# Side-chain replacements in a minibinder for a Streptomyces ester cyclase

The target, an ester cyclase from Streptomyces or possibly one domain of it, has the sequence: MAGPAPDIHRELHRFHVMGDIVAVELTIRASFTGPFKTPVGTIEPTGAKLTVPTADFCYVENGKIKEFNCYVGLSAMLAQLGVQPDFASAVTASAATS

The starting design, a minibinder of 91 residues, has the sequence: NLPVEITVEENAMYAFIFDPPDPDDPGRRDRVVVLALAEPAEDPNEIEIDILAQVDGGENERFTIIMPRNSTETVELTLESGIILEVTFIQ

Here is the predicted structure of the unmutated complex.
Amino acid sequence: MAGPAPDIHRELHRFHVMGDIVAVELTIRASFTGPFKTPVGTIEPTGAKLTVPTADFCYVENGKIKEFNCYVGLSAMLAQLGVQPDFASAVTASAATS
Amino acid sequence: NLPVEITVEENAMYAFIFDPPDPDDPGRRDRVVVLALAEPAEDPNEIEIDILAQVDGGENERFTIIMPRNSTETVELTLESGIILEVTFIQ
Repeated sequence: MAGPAPDIHRELHRFHVMGDIVAVELTIRASFTGPFKTPVGTIEPTGAKLTVPTADFCYVENGKIKEFNCYVGLSAMLAQLGVQPDFASAVTASAATS
Repeated sequence: NLPVEITVEENAMYAFIFDPPDPDDPGRRDRVVVLALAEPAEDPNEIEIDILAQVDGGENERFTIIMPRNSTETVELTLESGIILEVTFIQ
């Protein structure tokens, strides 16, 4: 992700503790300033501001993170990159396979 | 004082959990959780470290420090409870 948005960073909002698990609410912020390559072509940068809701889960053992999972609001990120869902193609494809 | 040592890697998150004895009730433990995020600062020669701390599930307390790259910095962070975090950043 850093290629299309080299200024990517995390804005931490709050965290919650459940035993040895630390759950973090945050926003990934970036600017779409580099090309985004796809299998069918490159999306040219628009300068759009990316504000992606994200949750991180930190699993702590012996006082340190042993496992880290990041759950990115991918739909929001794609929309902010100008990528729209193509429901029409999905409808057509599913009818062809039934 | 709770010592926290972070070997700083850019764009990395760190979490620490401590259960120190309560100074007013030695049979009781306080749960102190510290979350830190190190990222490039606006100045390319610096790192910005955002720190959130929580005692016994209380409100998150936030601290931000900016340190030079390739340095070691120690700061003391005083929580509202009076608990002092002594944080050393090594890059």

The site lies mostly on the target's β-strands. It includes the hydrophobic side chains L12, F15, V17, V22, V24, C58, V60, I65 and F68, along with polar residues such as H9, R10, R14 and D56. The binder meets it mainly through strands of its own.

All structures and outcomes here are computational predictions, not laboratory measurements. Each mutant is made from, and compared with, the baseline, meaning the best design up to that point. Replacements are always in the binder.

## Mutant 1: E39Y

E39Y is predicted to be harmful. On the binder's third strand, E39 lies against the target's H9 and R10 and hydrogen-bonds to the R10 backbone. Tyrosine keeps only the H9 contact, perhaps because its rigid ring fits poorly here. The baseline is unchanged.

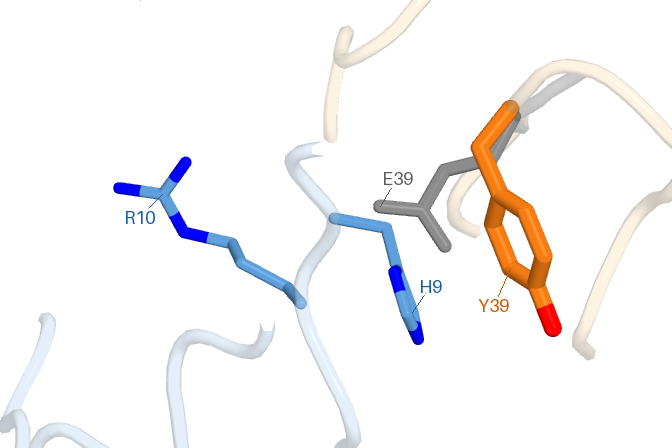
E39Y beside the target's H9 and R10, with the old side chain in gray, the new one in orange and target residues in blue. Dashes in these pictures mark polar contacts in a single prediction; the text goes by what most predictions agree on, which may be fewer bonds.

## Mutant 2: I6L and A15I

Together, I6L and A15I are predicted to be harmless, leaving the design about level. Binder position 6 has no stable target contact either way. On the second strand, A15 touches the target's I65, and isoleucine also reaches V22 and C58. Losses elsewhere may offset this gain: the binder's E39 gives up H9 and its hydrogen bond to R10, and its L52 leaves L12. Neither replacement is kept.

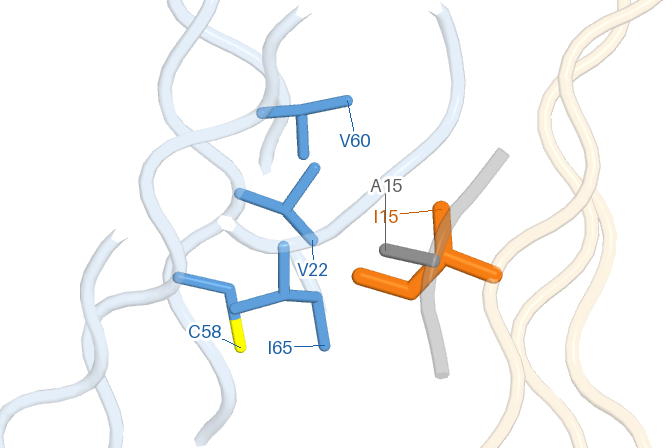
A15I among the target's V22, C58, V60 and I65.

## Mutant 3: R31M and A53L

The pairing of R31M and A53L is predicted to be harmful and is discarded. The binder's loop residue R31 hydrogen-bonds to the backbone of the target's G19, whereas methionine has no side-chain donor and makes no lasting contact. Binder position 53 only grazes the target's F15 before and after. The lost bond is a plausible cause, though the pair cannot be separated.

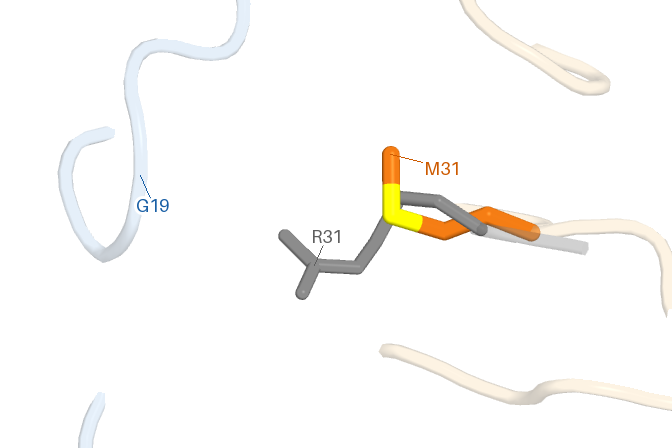
R31M near the target's G19.

## Mutant 4: A53V

A53V is predicted to be harmless, with no appreciable gain. Like alanine, valine at this fourth-strand position merely brushes the target's F15, so the extra carbons seem to add little. The baseline keeps alanine.

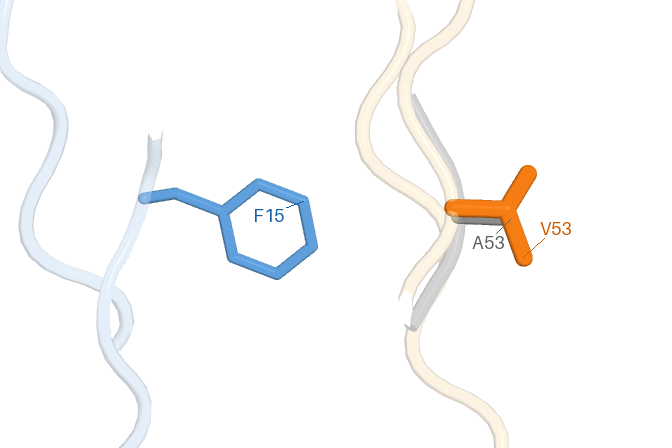
A53V near the target's F15.

## Mutant 5: L35R and L52M

Combining L35R with L52M is predicted to be very harmful. In the baseline, the binder's L35 rests on the target's F15 and V24, and its L52 on L12 and F15. The mutant cannot be placed reliably on the target, so its contacts are unknown. Burying a charged arginine among hydrophobic residues is the likelier problem, but methionine may contribute. Both leucines stay.

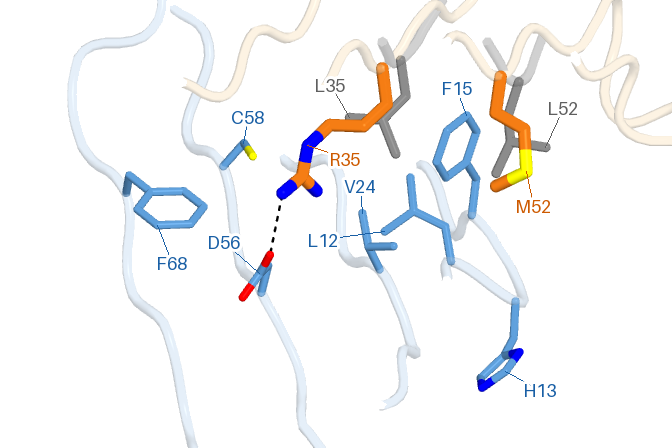
L35R and L52M with the target's L12, F15, V24 and neighboring residues.

## Mutant 6: F16N and N45D

F16N with N45D is predicted to be helpful, and this mutant becomes the baseline. On the binder's second strand, F16 only skims the target's G63 and K64, while asparagine settles against G63. The binder's M13 also gains contact with the target's D56. A smaller polar side chain may suit this loop edge better. Binder position 45, in a loop, has no stable target contact in either form, but an indirect contribution remains possible.

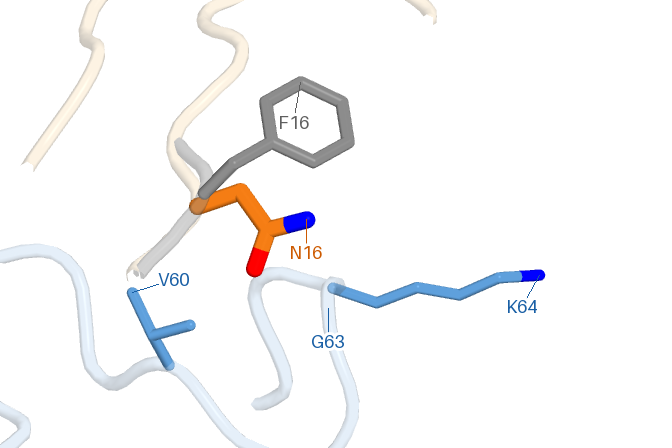
F16N beside the target's V60, G63 and K64.

## Mutant 7: N16F and I84V

Restoring phenylalanine by N16F, together with I84V, is predicted to be harmful. The contact with the target's G63 fades, and the binder's M13 loses D56, undoing the previous gains. Binder position 84 makes no consistent target contact as either residue. This strengthens the case for N16 without isolating it, and the baseline stands.

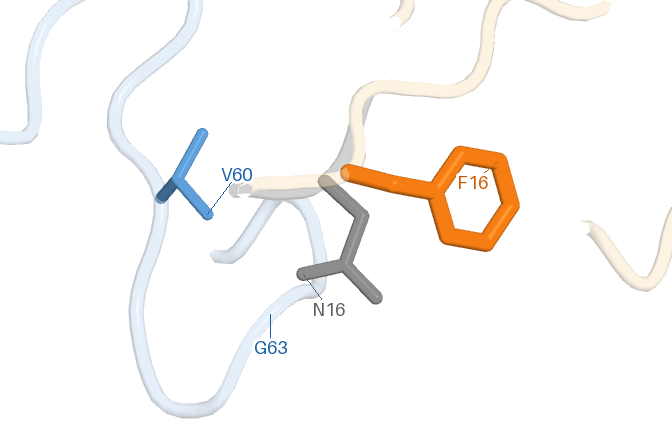
N16F beside the target's V60 and G63.

## Mutant 8: N60Q

N60Q is predicted to be helpful and is carried forward. Both amides at this binder loop position lie against the target's R14 and F15 and hydrogen-bond to the F15 backbone. The differences arise elsewhere: the binder's A15 gains C58, its I17 gains V22, and its L52 moves from L12 to R14, while its R62 loses a hydrogen bond to the H13 backbone. Glutamine's extra methylene may preserve the F15 bond while letting the binder sit more favorably.

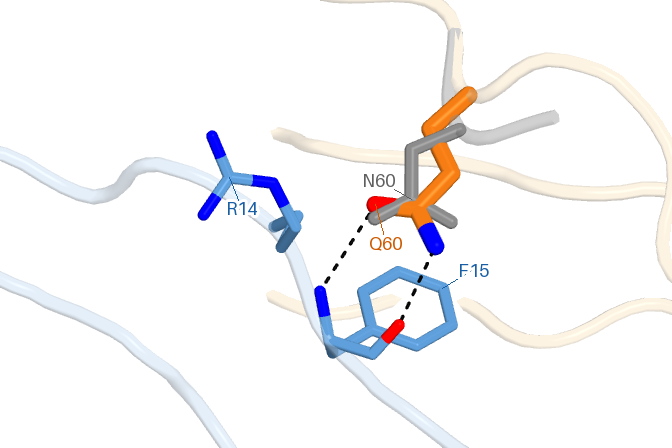
N60Q against the target's R14 and F15.

## Mutant 9: M13F

For M13F, the predicted effect is strongly harmful. The binder's M13, on the second strand, fits among the target's L12, D56, I65 and F68. Phenylalanine trades I65 for R10, L26 and C58. Meanwhile the binder's N11 loses its backbone hydrogen bond to R10, its A15 leaves C58, and its N16 leaves G63. The ring may displace the strand where flexible methionine adapts, and M13 is retained.

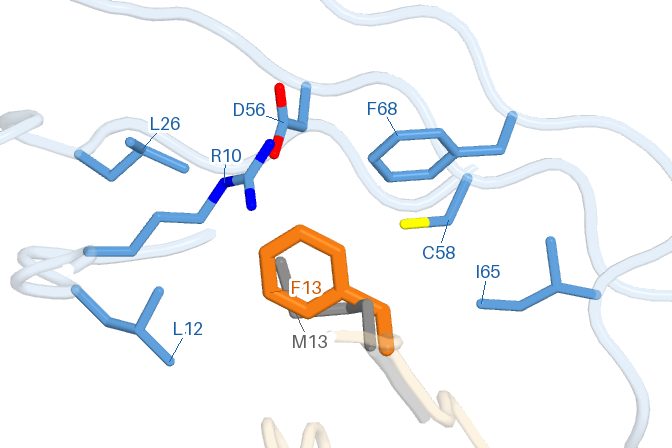
M13F among the target's R10, L12, L26, D56, C58, I65 and F68.

## Mutant 10: Q60E

Q60E is predicted to be very harmful and is dropped. Glutamate keeps glutamine's contacts with the target's R14 and F15, including the backbone hydrogen bond, so local contacts do not explain the result. Elsewhere, the binder's N11 loses its bond to R10, its I17 leaves V22, and its L52 returns from R14 to L12. Partly burying a charge may be costly even beside an arginine.

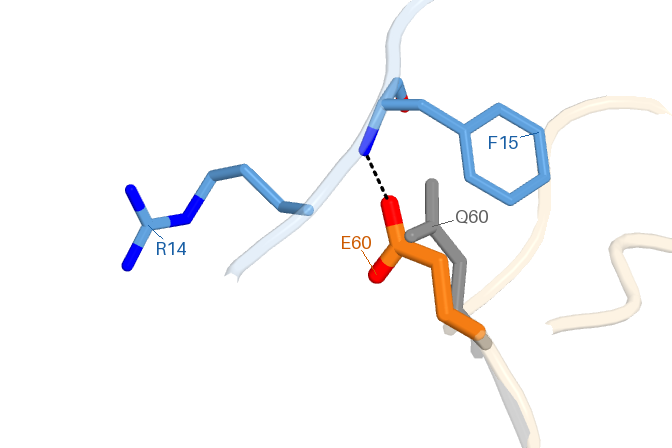
Q60E against the target's R14 and F15.

## Mutant 11: L35W

Tryptophan in place of leucine, L35W, is predicted to be severely harmful. It keeps the target's F15 and V24 and adds L12 and V22. On the neighboring binder strand, however, M13 loses L12 and I65, and A15 loses C58. The large indole appears to crowd that strand away from the target. The baseline keeps L35.

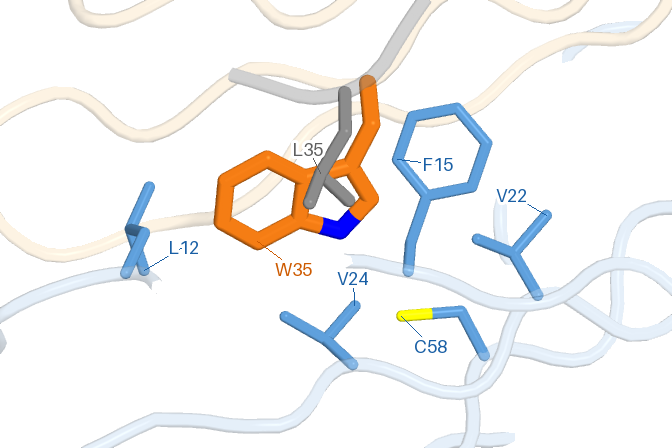
L35W among the target's L12, F15, V22, V24 and C58.

## Mutant 12: L35F and E39Y

L35F and E39Y together are predicted to be very harmful, and neither is adopted. Phenylalanine adds the target's L12 to leucine's contacts, while the binder's M13 shifts from L12 and I65 toward C58. Tyrosine retains only a faint contact with R10, and the hydrogen bonds from the binder's E39 and N11 to R10 disappear. The pattern resembles the crowding by tryptophan, but E39Y is harmful alone in an earlier baseline, so both may contribute.

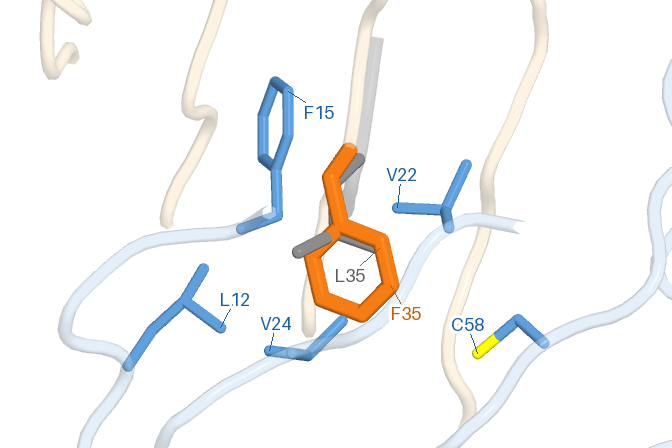
L35F among the target's L12, F15, V22, V24 and C58.

## Mutant 13: Q60A

Shortening the side chain by Q60A is predicted to be highly harmful. Alanine still touches the target's F15 but loses R14 and the hydrogen bond to the F15 backbone. The binder's N11 bond to R10 also goes. Since glutamate keeps the F15 bond and also fares badly, the position seems to need both reach and a neutral amide. Q60 remains.

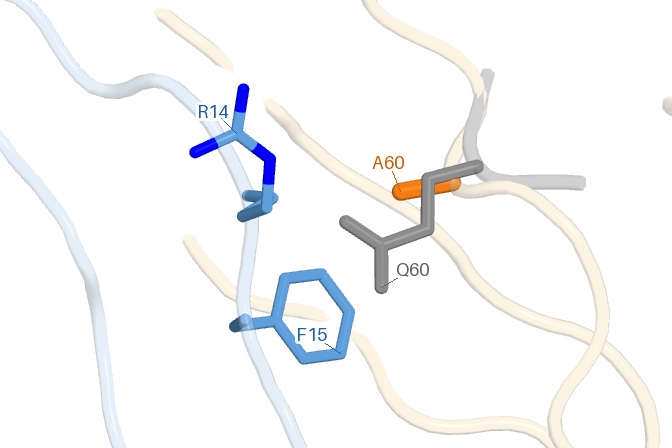
Q60A beside the target's R14 and F15.

## Mutant 14: A15F

A15F is predicted to be very harmful and is not kept. The binder's A15 nestles against the target's C58 and I65, whereas the ring contacts the target's V17 and V22 instead. The binder's M13 loses L12 and I65, and its N11 loses the bond to R10. The space that tolerates isoleucine in an earlier baseline is probably too tight for phenylalanine.

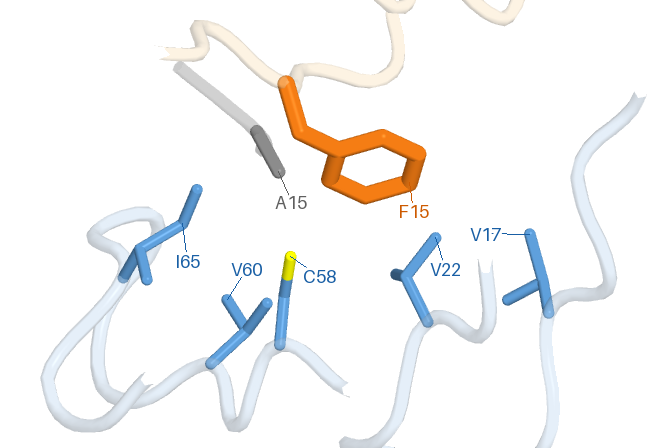
A15F among the target's V17, V22, C58, V60 and I65.

## Mutant 15: A15N

With A15N, the predicted effect is harmful. Asparagine keeps the target's C58 and I65 and adds V22 and V60, but the binder's M13 loses I65 and its I17 loses V22. An amide among these nonpolar side chains probably gives up water without finding good hydrogen-bond partners. Alanine stays.

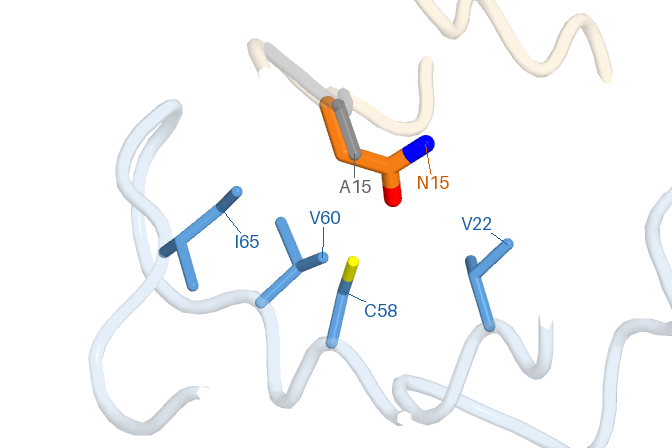
A15N among the target's V22, C58, V60 and I65.

## Mutant 16: E39L

E39L is predicted to be harmless, about matching the baseline, which keeps glutamate. Leucine has only glancing contact with the target's H9 and R10, and the hydrogen bonds from the binder's E39 and N11 to R10 are lost. In possible compensation, the binder's L35 gains L12 and its R62 regains the H13 backbone. The glutamate's bond thus appears dispensable, and its loss alone cannot explain the result with tyrosine.

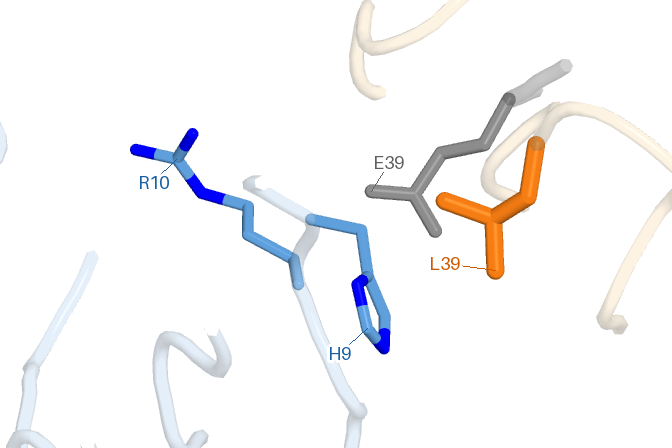
E39L beside the target's H9 and R10.

## Mutant 17: V33M

The replacement V33M is predicted to be strongly harmful. On the binder's third strand, V33 sits against the target's F15 and V17. Methionine extends to V22 as well, while the binder's I17 loses V22 and its A15 loses C58. The longer chain seems to compete with its neighbors, and it lacks valine's strand-favoring β-branch. V33 is retained.

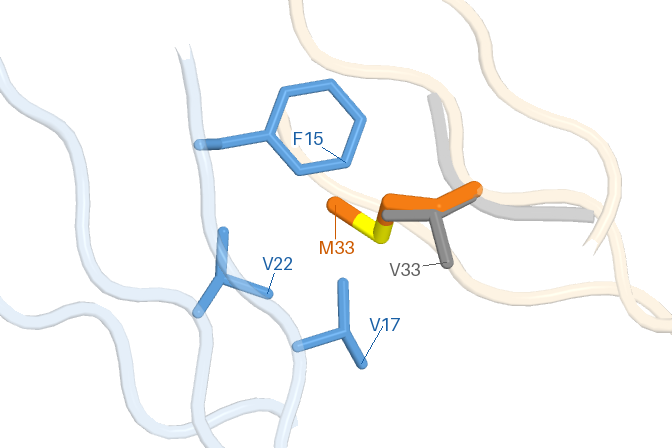
V33M against the target's F15, V17 and V22.

## Mutant 18: L37V

L37V is predicted to be harmful, leaving the baseline unchanged. Both side chains, on the binder's third strand, contact the target's R10 and L12. With valine, the binder's L35 gains L12, but its N11 and E39 lose their hydrogen bonds to R10. Because E39L tolerates the same losses, poorer filling by the shorter side chain may matter more.

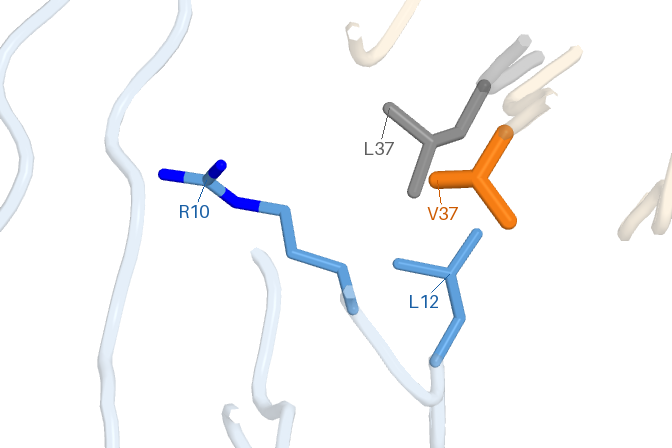
L37V against the target's R10 and L12.

## The final design

The best design is mutant 8, which carries F16N, N45D and N60Q. It is predicted to be far better than the start, and its interface is modelled with confidence.

Its sequence is: NLPVEITVEENAMYANIFDPPDPDDPGRRDRVVVLALAEPAEDPDEIEIDILAQVDGGEQERFTIIMPRNSTETVELTLESGIILEVTFIQ

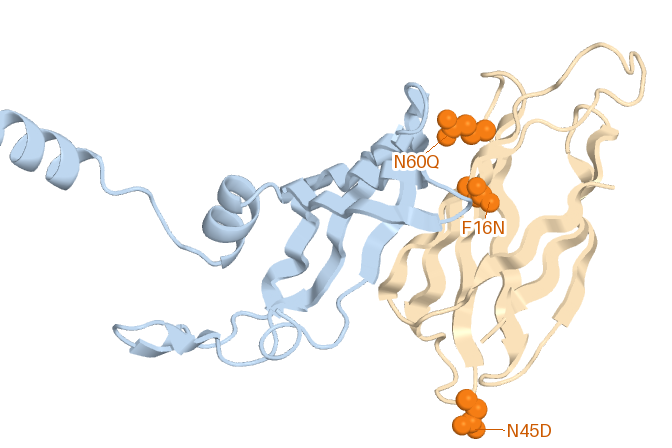
The final complex, with the target in pale blue, the binder in pale orange and the side chains that differ from the start as orange spheres.

## What this target wants from a binder

The predictions favor a closely fitted, nonaromatic hydrophobic surface on the binder's strands. Flexible M13 lies among the target's L12, D56, I65 and F68, small A15 meets C58 and I65, and I17 meets D20 and V22. Alongside them, V33, L35, L37 and L52 cover the target's surface from R10 and L12 to F15, V17 and V24.

At the margins, the predictions favor neutral amides: glutamine at binder position 60, bonded to the target's F15 backbone, and probably asparagine at 16, beside the target's G63. Binder position 39 accepts glutamate or leucine, and position 53 alanine or valine.

They disfavor aromatic rings at binder positions 13, 15, 35 and 39, methionine at 33, valine at 37, asparagine at 15, glutamate or alanine at 60, and probably a charge at 35. A larger side chain often touches more of this target while costing its neighbors their contacts, so the predictions favor residues that fill their own space without displacing the rest of the interface.